# Side-chain recognition between a minibinder and ribonuclease VapC

The target was ribonuclease VapC from Pseudomonadota, a member of a family of toxins in bacterial toxin–antitoxin systems. Its binding site was a mostly helical surface, with a hydrophobic center bordered by alanines and by polar and charged residues.

Target sequence: MIKFLVDTNILGYFARNSSAALQTRMLAALKKQEIAISAITRAETRFGQALLQPEDKRRRTIDLLLNELPVLPWTLEAADRYGEIAAHLQQTGQPIGDMDTQIAAHALALGLPLVTHNTRHFKRVPGLKIEDWMT

Starting minibinder, 66 residues: MGFLRLMKEIVQEFVDNPGDADEDVRILEELRASFAESGDPDELEFLDQAIDRLREIAEARRRARQ

Structure prediction before any mutation:
Amino acid sequence: MIKFLVDTNILGYFARNSSAALQTRMLAALKKQEIAISAITRAETRFGQALLQPEDKRRRTIDLLLNELPVLPWTLEAADRYGEIAAHLQQTGQPIGDMDTQIAAHALALGLPLVTHNTRHFKRVPGLKIEDWMT
Amino acid sequence: MGFLRLMKEIVQEFVDNPGDADEDVRILEELRASFAESGDPDELEFLDQAIDRLREIAEARRRARQ
């Protein structure tokens, strides 16, 4: 059962082998089939991968990782949550960027916690549950 | 399925580039425990081999300090 949505930066940290805690927590969650990503995160991850040199070993690591990660499609519910969140963040002067707002909206629409290291930005989103697997 | 290949790639990095070897052992032992009921025998064997290798590195580092 999917229990968490994982953000783009976590996938980047995983591919760089940035933290032993992240690597092992991610492997455990993948084995248990507990994590998924938004189609938005898939798009951002493919963009970041395409910028790597062709021989960079992280290209292969990202392919292997994405083959194991379910991708959840953008939905009408996510779109409605996006409109509400984006308006709230603008009105309170606390912007977090459009792609991050879409990912947050997707997590809220699914009722899932978001796994991220960018806790400063995502904590601005009302009702969003956050976990930081880097620590 | 590709999970075994991914796991091997990630876990081998601990062995190839160990940080604090005692801490890395503890972390991999926790991962091994989380796999105990659901893990494929090949996954468990690879984890056990990696853990054993890191224990050897930790022991060698302690002897080098003596």

All structures and outcomes described here were predicted by a model, and none was measured in an experiment.

Binder helix 1 lay across target F14, L27, L64 and L65, helix 2 followed the target helix from A20 to K31, and helix 3 reached target K31. Each round mutated the parent sequence, meaning the best design so far, and was judged against it.

## The hydrophobic center and its flanks

Round 1 introduced I10→W in binder helix 1, where isoleucine rested against target F14, Q23 and L27. Computed binding fell sharply, and the mutation was dropped. The variant could not be placed reliably on the target, probably because the indole ring was too large for this enclosed position.

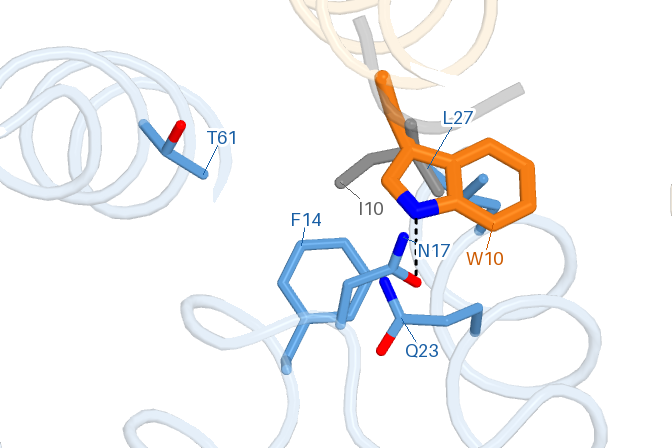
Binder I10→W near target F14, Q23 and L27, with the old side chain gray, the new one orange and target residues blue. In every panel, a dashed line is a polar contact in that particular model; the description keeps to bonds found in a majority of the models.

Round 2 combined I27→S in helix 2 with E43→Y in helix 3. Binder I27 had covered target A20 and T24, while binder E43 lay against target K31 and formed a salt bridge with it. The calculation strongly disfavored the pair, leaving the parent sequence unchanged. No dependable complex emerged. The loss of nonpolar surface, of the charge pair or of both could have been responsible.

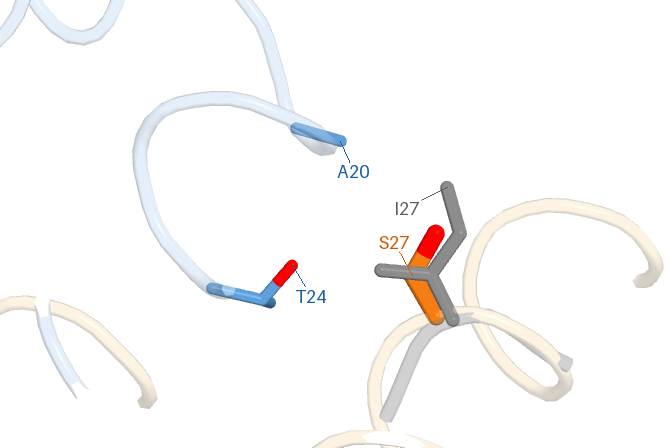
Binder I27→S, laid onto the parent's pose, beside target A20 and T24.

In round 3, I10→V shortened the binder isoleucine that met target F14, Q23 and L27. This was predicted to be beneficial, and V10 entered the parent sequence. Valine kept the same partners. Elsewhere, binder F35 reached target A28, and binder R5 came near the like charge of target R60. Given the tryptophan result, a compact side chain seemed to let the helix settle more comfortably.

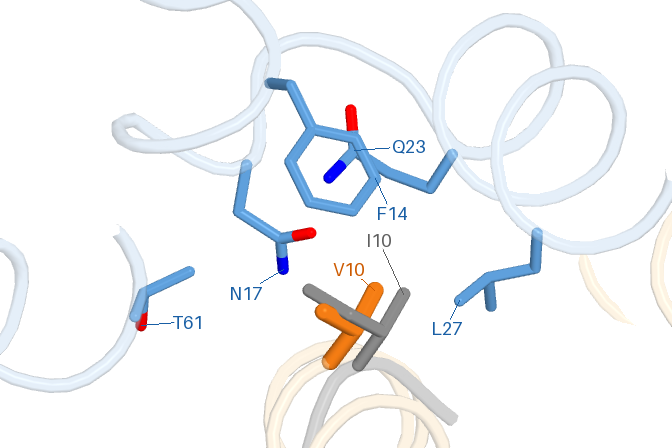
Binder I10→V among target F14, Q23 and L27.

## The charged rim

Round 4 tested S34→V in helix 2, where binder serine only grazed target A28 and K32. The mutation was predicted to be neutral and was not retained. Valine made fuller contact with both residues, and binder S38 gained a hydrogen bond to target K31, but binder F35 left target A28. Gains and losses may have canceled.

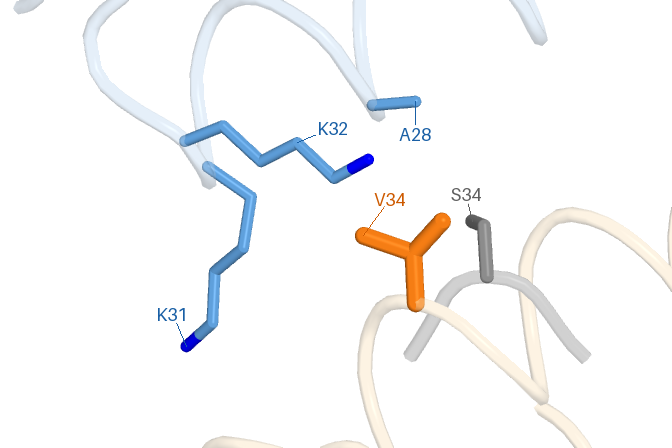
Binder S34→V facing target A28, K31 and K32.

The same serine, at the fringe of target A28 and K32, underwent S34→R in round 5. The mutation was expected to hurt badly, so serine stayed. The model found no convincing bound arrangement. Unlike valine, arginine would bring a long, positive side chain toward target K31 and K32, suggesting repulsion or crowding.

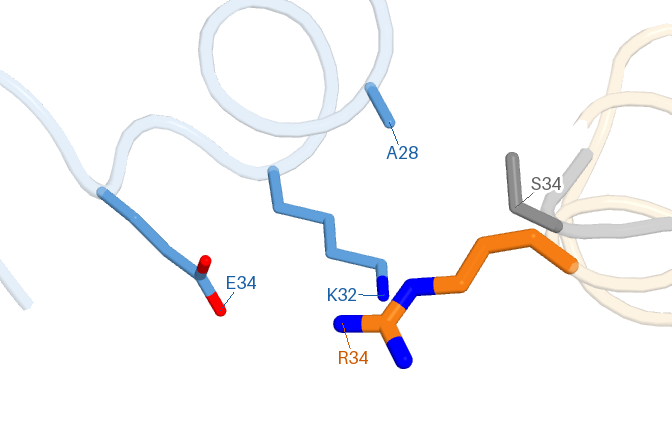
Binder S34→R, laid onto the parent's pose, near target A28, K32 and E34.

Round 6 made G2→R in the loop before binder helix 1, where glycine had only marginal contact with target E68. Computed binding went down, and glycine was kept. Arginine lay against target N67, and binder F3 gained packing with target E68. These added contacts did not explain the decline, although glycine's backbone freedom may have mattered at the start of the helix.

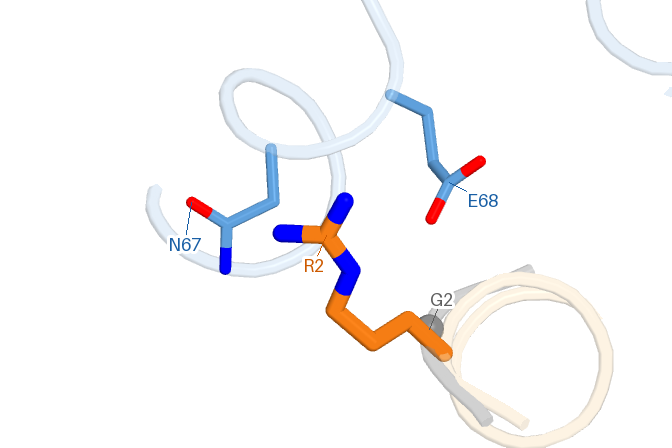
Binder G2→R beside target N67 and E68.

Round 7 reversed a charge with R5→D. This helix 1 arginine had leaned on target L64, close to the positive target R60. Computed binding was essentially unchanged, and the parent sequence stood. Aspartate scarcely reached target L64, while binder F14 gained target T24 and binder F35 lost target A28. Relief of repulsion may have been offset by poorer packing.

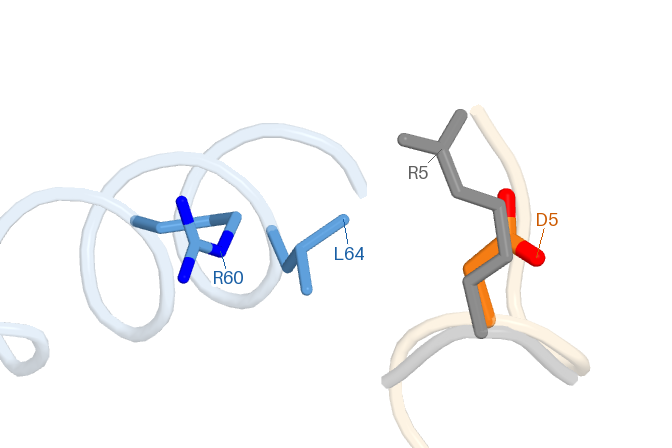
Binder R5→D with target R60 and L64.

## The nonpolar face of helix 1

Round 8 applied L6→F to the binder leucine nestled among target F14, L27, L64 and L65. Predicted to be highly deleterious, the mutation was discarded. No well-defined complex was obtained. Phenylalanine preserved the hydrophobic character, so its wider, rigid ring was the likely difficulty.

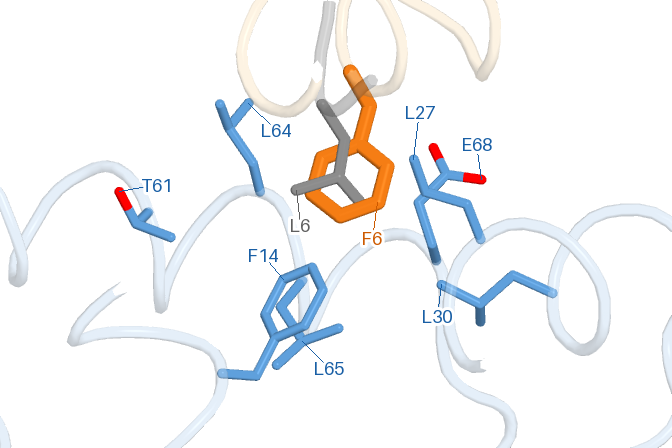
Binder L6→F amid target F14, L27, L64 and L65.

In round 9, V11→A trimmed a binder valine that merely brushed target L27. Computed binding dropped steeply, and valine remained. The binder's placement became uncertain, which so slight a contact could not readily explain. V11 may instead have supported the binder's own fold.

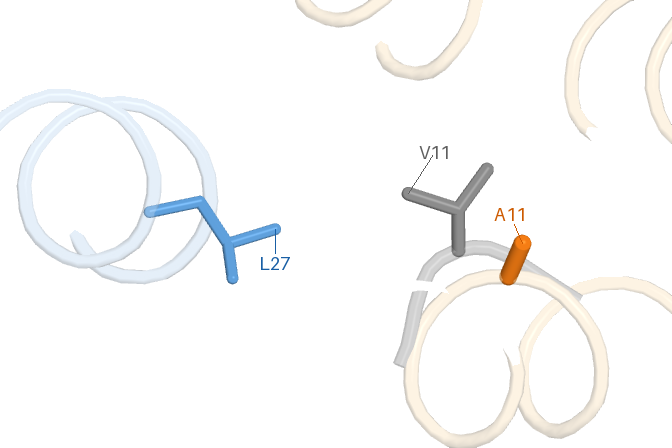
Binder V11→A near target L27.

## Helix 2 along the alanine-rich ridge

Round 10 exchanged isomers with I27→L, where binder isoleucine now lay over target A20, A21 and T24. The calculation favored leucine, which was carried forward. It retained target A20 and A21, while binder F14 picked up target T24. Binder L31 lost target T24, and binder F35 lost target A28. The benefit probably came from shape, or from leucine's greater preference for helices, since the contacts had not broadened.

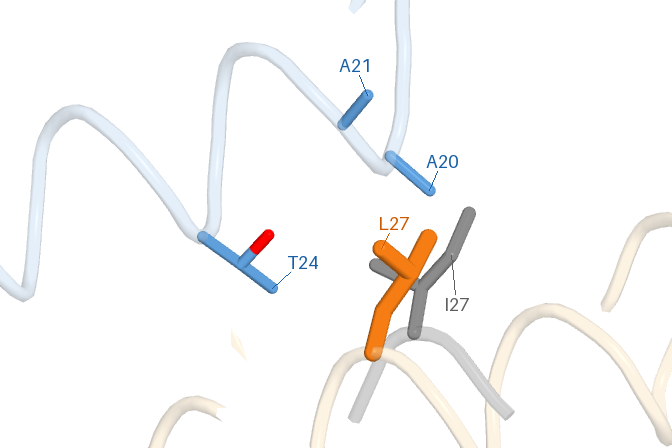
Binder I27→L over target A20, A21 and T24.

One helical turn along, round 11 introduced L31→M at a binder leucine that pressed against target L27 and A28. The change was expected to hurt considerably and was set aside. Methionine touched target T24 and L27, leaving target A28 to binder F35. Its flexible, unbranched chain may have filled the space less snugly.

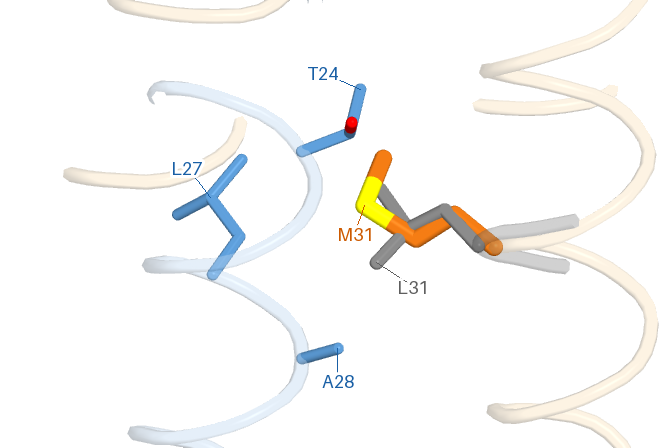
Binder L31→M against target T24, L27 and A28.

Round 12 replaced that leucine, still seated on target L27 and A28, through L31→F. Computed binding went far down, so leucine held its place. The ring kept both partners and added target T24, so the contacts alone offered no explanation. Together with the methionine result, this suggested a need for leucine's particular shape.

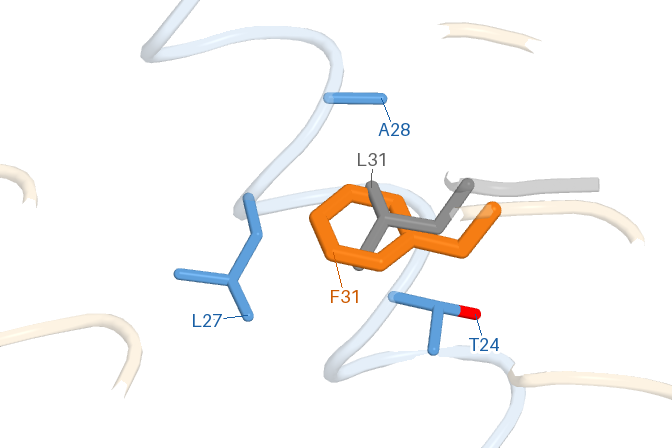
Binder L31→F beside target T24, L27 and A28.

## Helix 1 from end to end

Round 13 placed a charge with L6→K, where binder leucine was surrounded by target F14, L27, L64 and L65. Lysine was heavily disfavored by the calculation and was not adopted. The variant had no reliable binding geometry, plausibly because burying a charge among nonpolar groups is costly. With phenylalanine also disfavored, the pocket appeared to select for both shape and hydrophobicity.

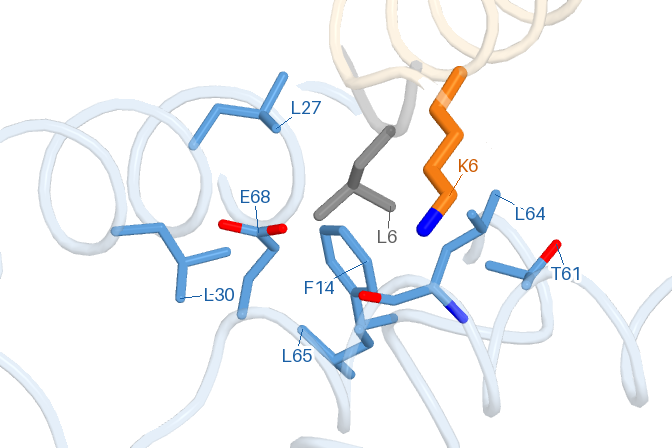
Binder L6→K, laid onto the parent's pose, among target F14, L27, L64 and L65.

In round 14, F14→Y added a hydroxyl to the binder ring that covered target A20, Q23 and T24. The predicted effect was severely deleterious, and the parent sequence was retained. Tyrosine packed with target N17, A20 and Q23 but lost T24. It also formed hydrogen bonds to target N17 and the backbone of target S19 and A20. Those bonds may not have repaid the cost of stripping water from the polar groups and repositioning the ring.

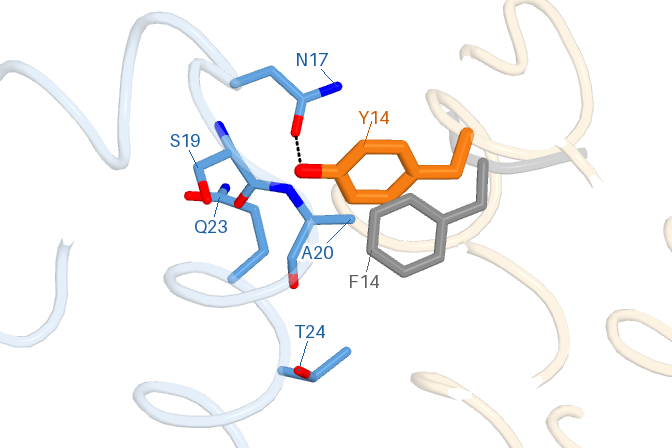
Binder F14→Y with target N17, S19, A20, Q23 and T24.

Round 15 examined F3→D. The binder ring had lain on target L27, L30 and K31, and the residue shared a backbone hydrogen bond with target E68. A large fall in computed binding followed, and phenylalanine stayed. Aspartate kept only a glancing contact with target E68. It probably left the nonpolar patch uncovered while bringing like charges together.

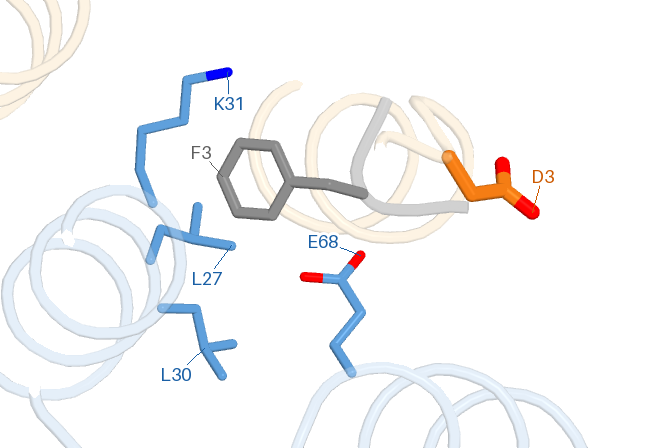
Binder F3→D near target L27, L30, K31 and E68.

Round 16 made F14→M at the binder phenylalanine resting on target A20, Q23 and T24. This mutation was expected to help and joined the parent sequence. Methionine preserved those contacts, although binder L6 lost target F14 and L27, and binder E9 lost its hydrogen bond to target T61. The contacts did not account for the gain, but a pliable nonpolar chain may have followed this surface better than either aromatic ring.

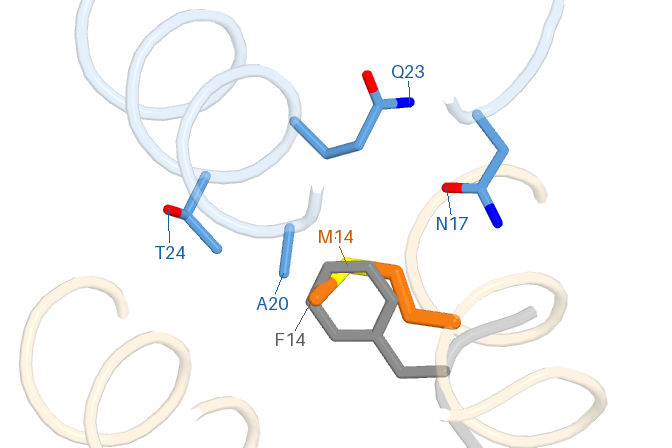
Binder F14→M over target A20, Q23 and T24.

## Helix 2 beside the lysine pair

Round 17 paired S34→V with F35→V. Binder S34 had skimmed target A28 and K32, and binder F35 had rested on target K31. Computed binding went up, and both mutations were kept. Binder V34 packed against target A28, K31 and K32, whereas V35 hardly reached K31. Binder L6 regained target F14 and L27, and binder E9 recovered its hydrogen bond to target T61.

Removing the ring may have let V34 approach more closely. However, S34→V alone had been neutral in an earlier parent sequence and F35→V was never tested alone, so neither could be credited separately.

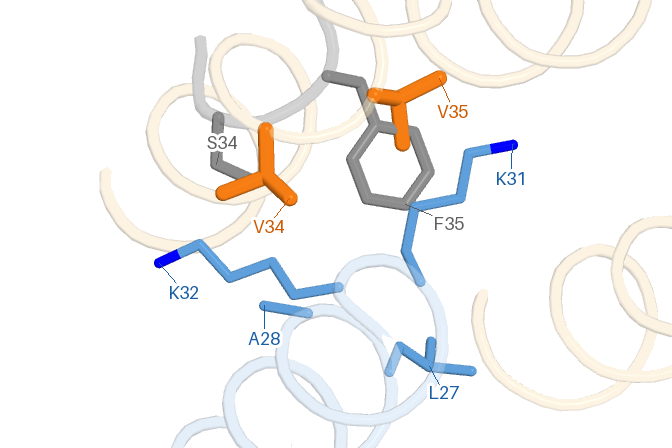
Binder S34→V and F35→V facing target L27, A28, K31 and K32.

## The interface as a whole

The best design came from round 17 and carried I10→V, F14→M, I27→L, S34→V and F35→V. The calculation favored it by a wide margin over the start and modeled its interface with confidence.

Best sequence: MGFLRLMKEVVQEMVDNPGDADEDVRLLEELRAVVAESGDPDELEFLDQAIDRLREIAEARRRARQ

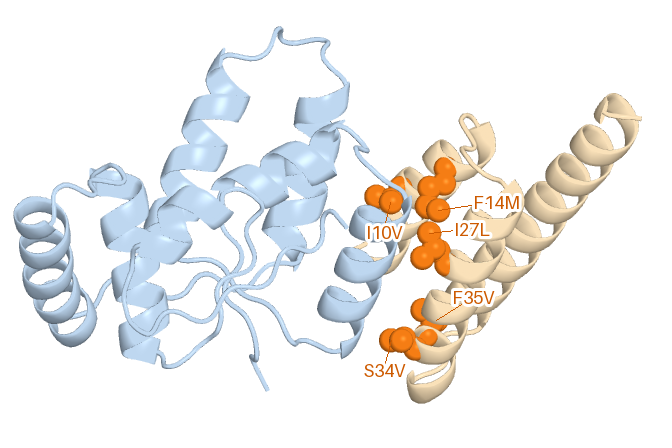
The whole final complex, with the target pale blue, the binder pale orange and side chains that differ from the start as orange spheres.

On binder helix 1, the predictions favored closely fitted nonpolar side chains: phenylalanine at 3 over target L27, L30 and K31, leucine at 6 in the hydrophobic center, compact valine at 10, and flexible methionine at 14. On helix 2, they favored leucines at 27 and 31 against the target's alanine-rich surface, with valines together at 34 and 35. Salt bridges bordered this core, joining binder E9, E13 and E43 to target R60, K57 and K31, respectively, although their individual contributions were not isolated.

The predictions argued against charges at binder positions 3 and 6, larger rings at 6, 10 and 31, methionine at 31, tyrosine at 14, and arginine at 2 or 34. They also disfavored trimming V11 and combining serine at 27 with tyrosine at 43. Across this site, side-chain size and shape appeared to matter more to computed binding than added contacts or hydrogen bonds.